Designing an antibody Fv against a bacterial DUF1905 domain-containing protein

This site on a bacterial DUF1905 domain-containing protein posed a mixed chemical problem. Aromatic side chains offered nonpolar surface to cover, but they lay among basic residues and polar backbone groups, which are costly to bury without a partner.

Target sequence: MEFRFSGEIWHWRGPSPFYFVTMPEDQCRELHEVSAAVSYGWGCVPCTVTLGDTTWQTSMFPKDGRYLVPLKAKVRRAEDVDEGMVVDLRLAVSS

Starting Fv: VH: QITLKESGPTLVKPTQTLTLTCTFSGFSEDNAGIVLSWIRQPPGKALEWLASILLFGGPKNNPSLKSRLTVTKDTSKNQVVLTMTNMDPVDTATYYCAREDLSGLRVIGLDVWGQGTLVTVSS VL: DIQMTQSPSSLSTSVGDRVTITCRASQGIYSYLAWYQQKPGKAPKLLIYAASNLYSGVASRFSGSGSGTDFTFTISSLQPEDVATYFCQQNKNALLTFGQGTKLEIK

Computation, not experiment, supplied the structures and decided whether each change strengthened, weakened or maintained binding. Binder residues carry VH or VL, and all others belong to the target. Numbering is sequential along each chain. The baseline was the best design so far, and mutations were carried forward only where stated.

Round 1. VH p.Gly57Asp/p.Val107Pro with VL p.Asn93Thr increased predicted affinity and became the baseline. In CDR-H2, VH Asp57 formed a salt bridge with Lys63, while in CDR-H3, VH Pro107 settled against Tyr40, a common pairing of proline and aromatic ring. Neither predecessor had a steady contact. VL position 93 in CDR-L3 still only grazed Gly41, making the VH mutations the likelier contributors.

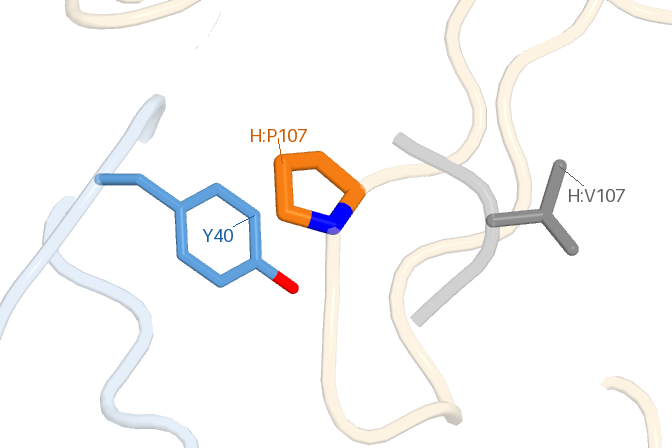
VH p.Val107Pro beside Tyr40, with the old binder overlaid on the new pose, the old side chain gray, the new orange and the target blue. Each close-up shows one of several predicted models, with close polar atoms joined by dashes; the text follows the consensus of the predictions, so the two can differ.

Round 2. VH p.Phe56Trp/p.Lys60Tyr/p.Pro107Gln with VL p.Asn91Leu was predicted to diminish binding sharply. VH Phe56 in CDR-H2 had nestled among Trp12, Phe20, Lys63 and Leu68. Tryptophan reached Phe61 but left Phe20 and Leu68, and salt bridges to Lys63 and Arg77 disappeared. The other mutated positions kept their contacts, suggesting that the larger ring fitted poorly.

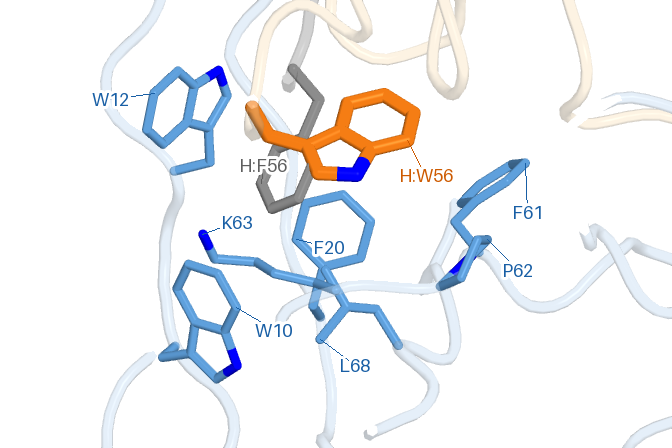
VH p.Phe56Trp among Trp12, Phe20, Phe61 and Lys63.

Round 3. With VH p.Val35Tyr/p.Leu102Ile/p.Gly104Leu, predicted affinity decreased. In CDR-H3, VH Leu102 had touched Tyr40, Trp42, Cys44 and Phe61, whereas isoleucine held no steady contact. Replacing VH Gly104 also removed its backbone hydrogen bonds to Ser59, so the loop may have changed shape. VH position 35 stayed on Trp42.

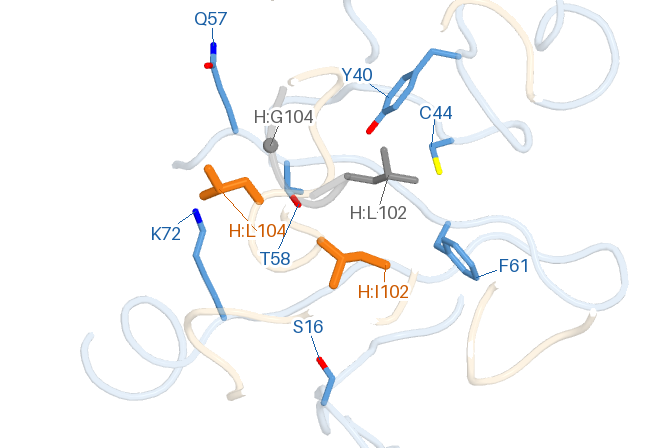
VH p.Leu102Ile/p.Gly104Leu near Tyr40, Cys44, Thr58 and Phe61.

Round 4. VH p.Ser52Asp/p.Gly58Leu with VL p.Ala94Leu was predicted to be harmful. VL Ala94 in CDR-L3 had made a backbone hydrogen bond to Gly41 and rested against Trp42; leucine lost both, perhaps through crowding. VH Asp52 kept serine's contact with Trp42, but placing a charge against that ring may have carried a desolvation cost.

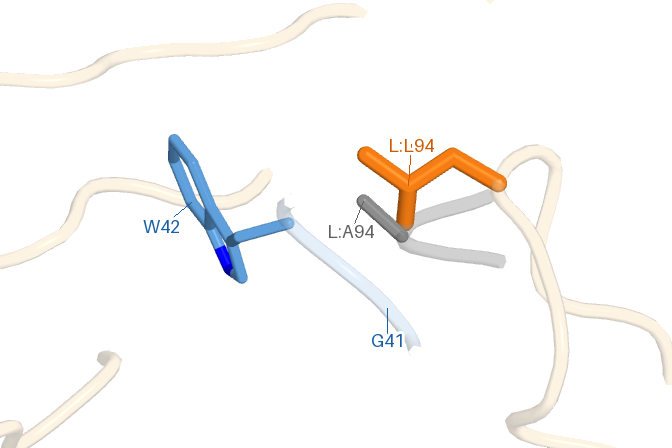
VL p.Ala94Leu beside Gly41 and Trp42.

Round 5. VH p.Ile53Gly/p.Phe56Trp/p.Leu105Gln greatly decreased predicted affinity. VH Trp56 contacted Trp12, Phe18, Phe20 and Phe61, yet the neighbouring salt bridge to Lys63 again broke. VH Gly53 may also have loosened CDR-H2, while VH Gln105 retained leucine's contacts with Pro46 and Gln57.

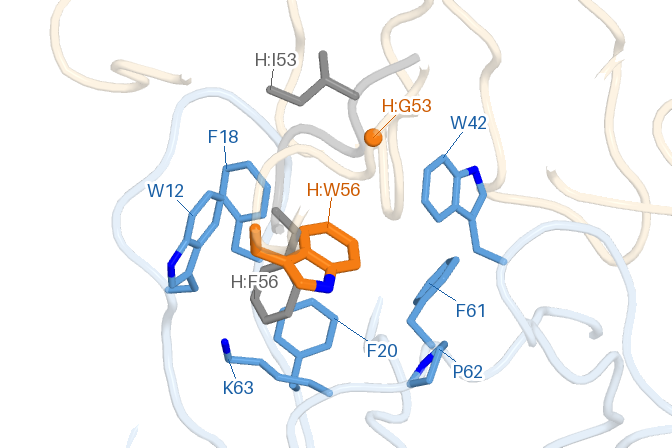
VH p.Ile53Gly/p.Phe56Trp with Trp12, Phe18, Phe20, Trp42 and Phe61.

Round 6. VH p.Glu29Gln/p.Asp57Gly with VL p.Asn91Asp was predicted to diminish binding. In CDR-H1, VH position 29 traded salt bridges with Arg76 and Arg77 for a hydrogen bond to Arg76, and VH Gly57 could not pair with Lys63. Weaker charge pairing was a plausible cause, although VL position 91 also lost its backbone bond to Gly41.

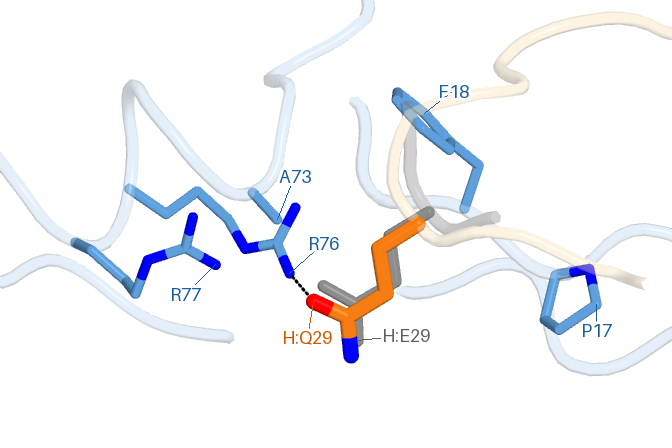
VH p.Glu29Gln near Ala73, Arg76 and Arg77.

Round 7. VH p.Phe56Lys/p.Leu105Trp/p.Pro107Val with VL p.Lys92Glu was predicted to be very harmful. VH Lys56 brought a positive charge into the aromatic patch near Lys63, probably a poor match, and salt bridges to Lys63 and Arg77 vanished. In CDR-L3, VL Glu92 lost lysine's hydrogen bond to the Ser39 backbone. Both CDR-H3 positions kept their partners.

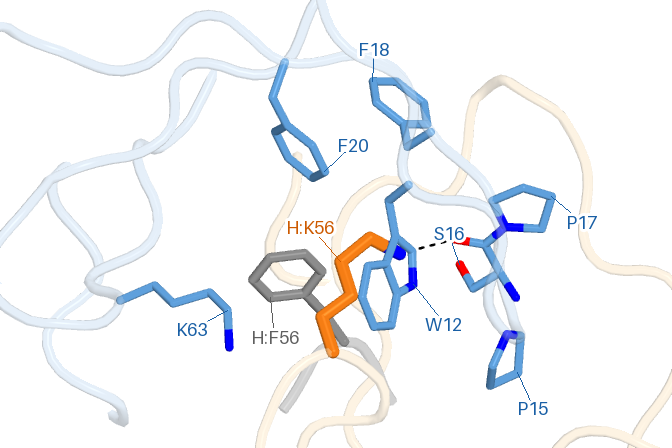
VH p.Phe56Lys among Trp12, Ser16, Phe20 and Lys63.

Round 8. VH p.Leu54Ile/p.Asp57Leu with VL p.Thr93Ser left predicted affinity about unchanged, and the baseline stood. VH Leu57 replaced the Lys63 salt bridge with packing, while VH Ile54 added Phe61 to its Trp42 contact. Nonpolar contact may therefore have compensated for the lost charge pair.

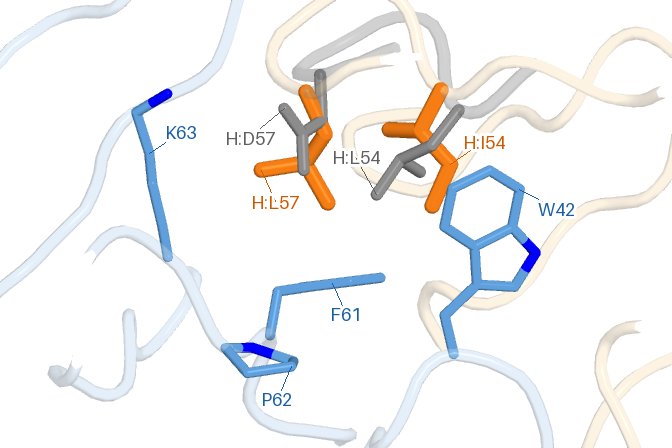
VH p.Leu54Ile/p.Asp57Leu beside Trp42, Phe61 and Lys63.

Round 9. VH p.Phe56Leu/p.Leu105Tyr with VL p.Tyr30Asn was predicted to boost binding and was kept. VH Leu56 gave up Phe20 and Leu68 but lay against Trp12 and Phe61, its backbone hydrogen-bonded to Lys63. The broader VH Tyr105 reached Cys47 as well as Pro46 and Gln57. In CDR-L1, VL Asn30 bonded to the backbone of Ala37, a residue tyrosine had only brushed, and VL Tyr32 gained a bond to the Val38 backbone. Any of these could have helped.

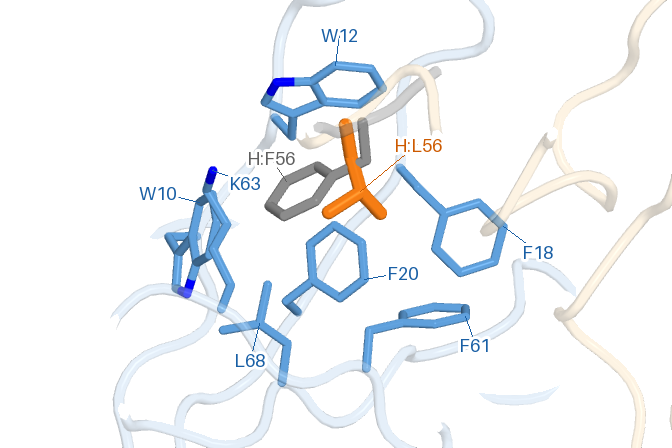
VH p.Phe56Leu among Trp12, Phe20, Phe61 and Lys63.

Round 10. After VH p.Asp30Val/p.Ser52Met/p.Pro107Val with VL p.Lys92Ile, predicted affinity decreased steeply. The complex could not be modelled reliably, so no new contacts could explain the result. Chemically, isoleucine could not have replaced the side-chain hydrogen bonds from VL Lys92 to the Ala36 and Ser39 backbone.

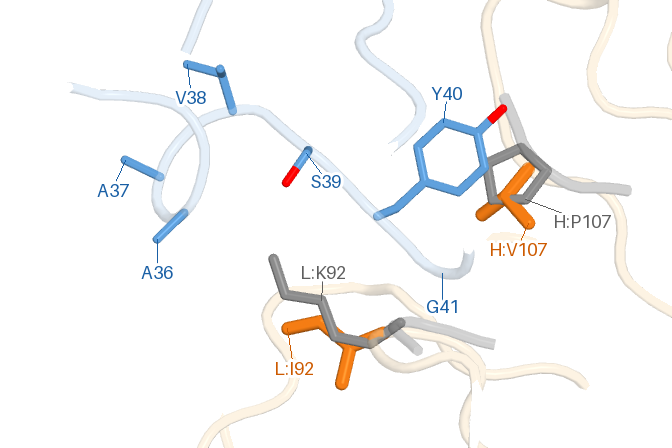
VL p.Lys92Ile and VH p.Pro107Val with Ala36, Ser39, Tyr40 and Gly41.

Round 11. VH p.Glu29Leu/p.Ala32Pro/p.Leu56Phe/p.Pro107Ala was predicted to be harmless but no better, and was not kept. VH Pro32 in CDR-H1 and VH Phe56 covered more of the aromatic patch, and VH Ala107 still met Tyr40. Losing the salt bridges to Arg77 and Lys63 may have offset the added packing.

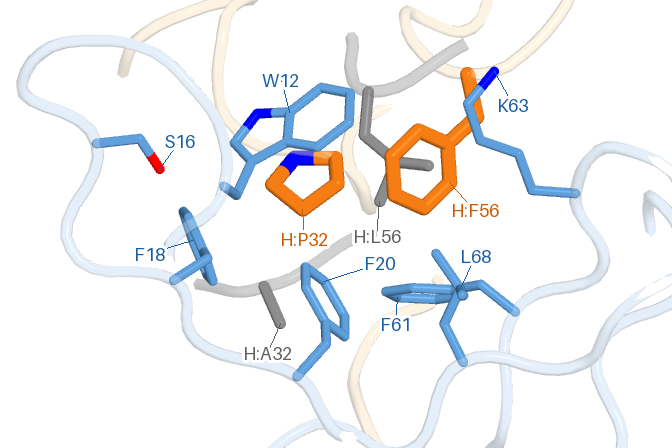
VH p.Ala32Pro/p.Leu56Phe among Trp12, Phe18, Phe20 and Phe61.

Round 12. VH p.Ala32Pro/p.Leu54Asn/p.Pro59Lys/p.Leu102Thr was predicted to be helpful and became the baseline. VH Pro32 added Phe20 to alanine's contacts with Phe18 and Phe61, and VH Leu55 engaged Trp12 and Phe18. These gains may have outweighed losing the Arg77 salt bridge and the retreat of VH position 102 to packing on Tyr40 alone. VH Asn54 stayed on Trp42, which VH position 59 still only skimmed.

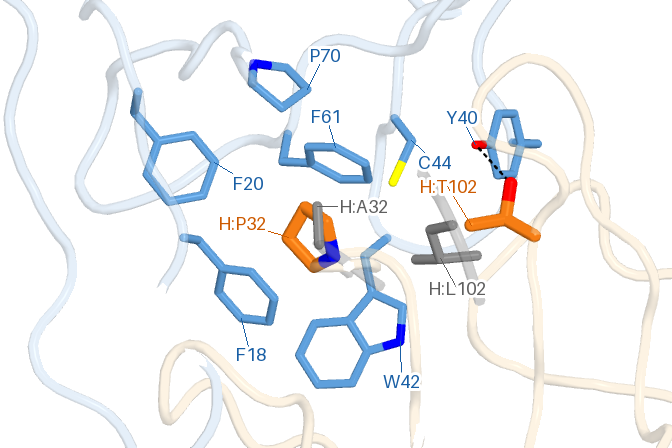
VH p.Ala32Pro/p.Leu102Thr with Phe18, Phe20, Tyr40 and Phe61.

Round 13. VH p.Asp30Thr/p.Asn31Val/p.Asn54Ser/p.Pro107Leu caused a large decrease in predicted affinity. In CDR-H1, VH Thr30 lost aspartate's contact with Lys72, and VH Val31 found no steady partner. VH Leu55 lost its Trp12 and Phe18 interactions, and VH Leu56 left Phe20. VH positions 54 and 107 kept their partners, so the cost may have come from rearrangement over the aromatic patch.

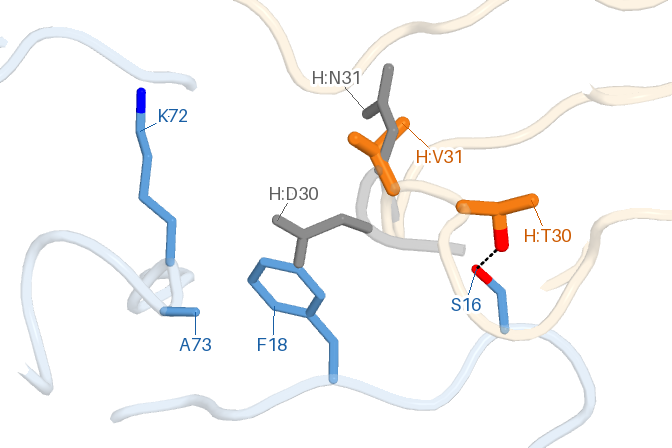
VH p.Asp30Thr/p.Asn31Val near Ser16, Phe18 and Lys72.

Round 14. VH p.Pro32Leu/p.Asn54Leu/p.Thr102Asn with VL p.Lys92Leu was predicted to diminish binding. VH Leu32 exchanged Phe20 and Phe61 for Pro70, and VL Leu92 lost the hydrogen bonds to Ala36 and Ser39. VH Asn102 picked up Cys44 and Phe61, apparently without making up the difference.

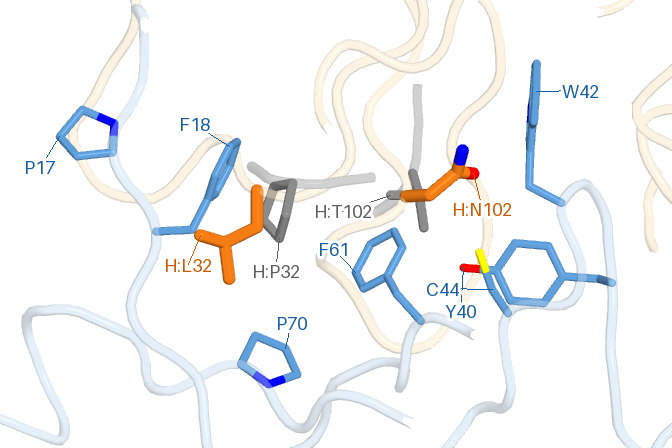
VH p.Pro32Leu/p.Thr102Asn with Phe18, Tyr40, Phe61 and Pro70.

Round 15. With VH p.Glu100Ser/p.Ser103Gly/p.Gly104Asp and VL p.Asn91Glu, predicted affinity increased, and the set was kept. Where serine had no steady contact, VH Gly103 made backbone hydrogen bonds to Thr58 and Ser59. VH position 104 lost its bond to Ser59, but VH Tyr105 gained one. Glycine's flexibility may have let CDR-H3 fit this strand better. VH position 100 still lacked a steady contact, and VL Glu91 preserved the backbone bond to Gly41.

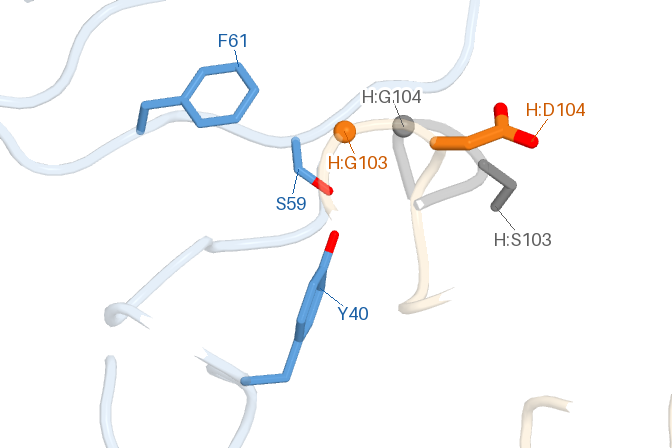
VH p.Ser103Gly/p.Gly104Asp near Tyr40, Ser59 and Phe61, with the old binder overlaid on the new pose.

Round 16. VH p.Asp30Phe/p.Gly33Ala/p.Tyr105Ala/p.Pro107Asp was predicted to be strongly harmful. VH Tyr105 had spanned Pro46, Cys47, Gln57 and Thr58 and bonded to Ser59; alanine kept only Gln57. VH position 30 moved from Lys72 and Ala73 to Pro15, Ser16 and Phe18, and VH Asp107 set a charge against Tyr40. Each could have contributed.

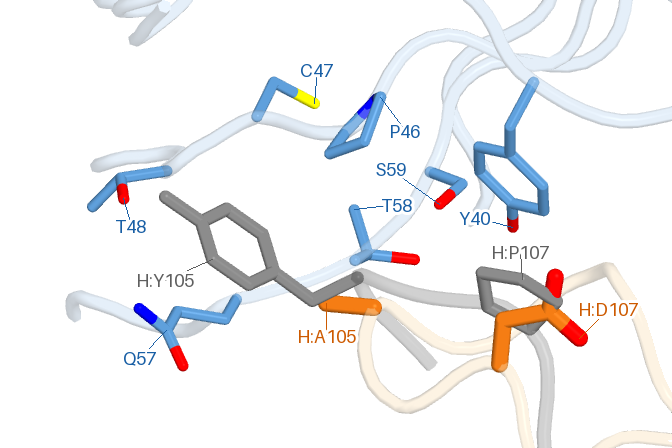
VH p.Tyr105Ala/p.Pro107Asp beside Tyr40, Pro46, Cys47 and Gln57.

Round 17. VH p.Ser28Leu/p.Leu56Trp/p.Gly103Ser decreased predicted affinity. VH Trp56 lost leucine's contacts with Phe18 and Phe61 and its backbone bond to Lys63, while VH Ser103 lost the bonds to Thr58 and Ser59. VH Asp104 gained a backbone bond to Ser59 and a salt bridge with Lys72, seemingly too little to compensate. VH position 28 had little contact either way.

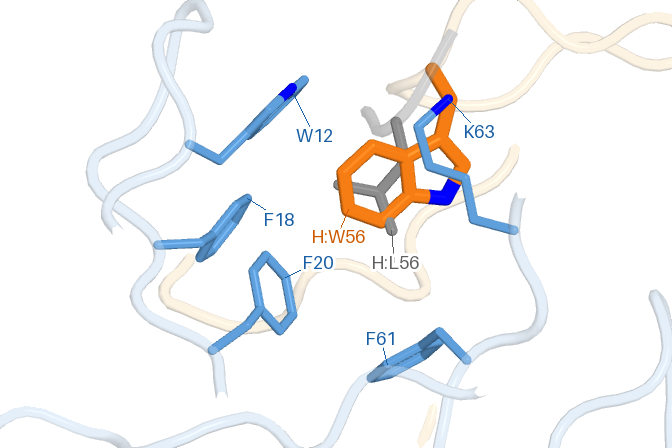
VH p.Leu56Trp among Trp12, Phe18, Phe20, Phe61 and Lys63.

The best design came from round 15 and combined the mutations of rounds 1, 9, 12 and 15. Its interface was modelled with confidence, and its predicted binding was far better than that of the starting Fv.

Final Fv: VH: QITLKESGPTLVKPTQTLTLTCTFSGFSEDNPGIVLSWIRQPPGKALEWLASINLLDGKKNNPSLKSRLTVTKDTSKNQVVLTMTNMDPVDTATYYCARSDTGDYRPIGLDVWGQGTLVTVSS VL: DIQMTQSPSSLSTSVGDRVTITCRASQGINSYLAWYQQKPGKAPKLLIYAASNLYSGVASRFSGSGSGTDFTFTISSLQPEDVATYFCQQEKTALLTFGQGTKLEIK

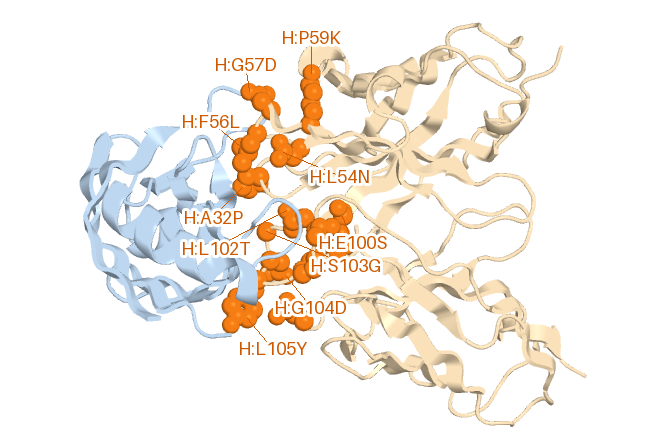
The final complex, with the target pale blue, the binder pale orange and side chains that differ from the start as orange spheres.

Mutations always came in groups, so preferences at single positions remain inferences. Over the patch formed by Trp12, Phe18, Phe20 and Phe61, the predictions favored compact nonpolar residues: VH Pro32, VH Leu55 and VH Leu56. Phenylalanine also appeared workable at VH position 56, but every set with tryptophan or lysine there fared worse. In CDR-H3, they favored VH Gly103 for backbone bonds to Thr58 and Ser59, VH Tyr105 across Pro46, Cys47 and Gln57, and a small nonpolar residue such as VH Pro107 against Tyr40.

Among polar contacts, the predictions favored the hydrogen-bond donors VL Asn30, VL Tyr32 and VL Lys92 facing the backbone from Ala36 to Ser39, with a small VL Ala94 keeping CDR-L3 close to Gly41 and Trp42. VH Asp30 suited Lys72 and Ala73, whereas the salt bridges to Lys63 and Arg77 appeared exchangeable for packing. The predictions argued against replacing VL Lys92 or VH Asp30, adding bulk at VL position 94, or trimming VH Tyr105 to alanine.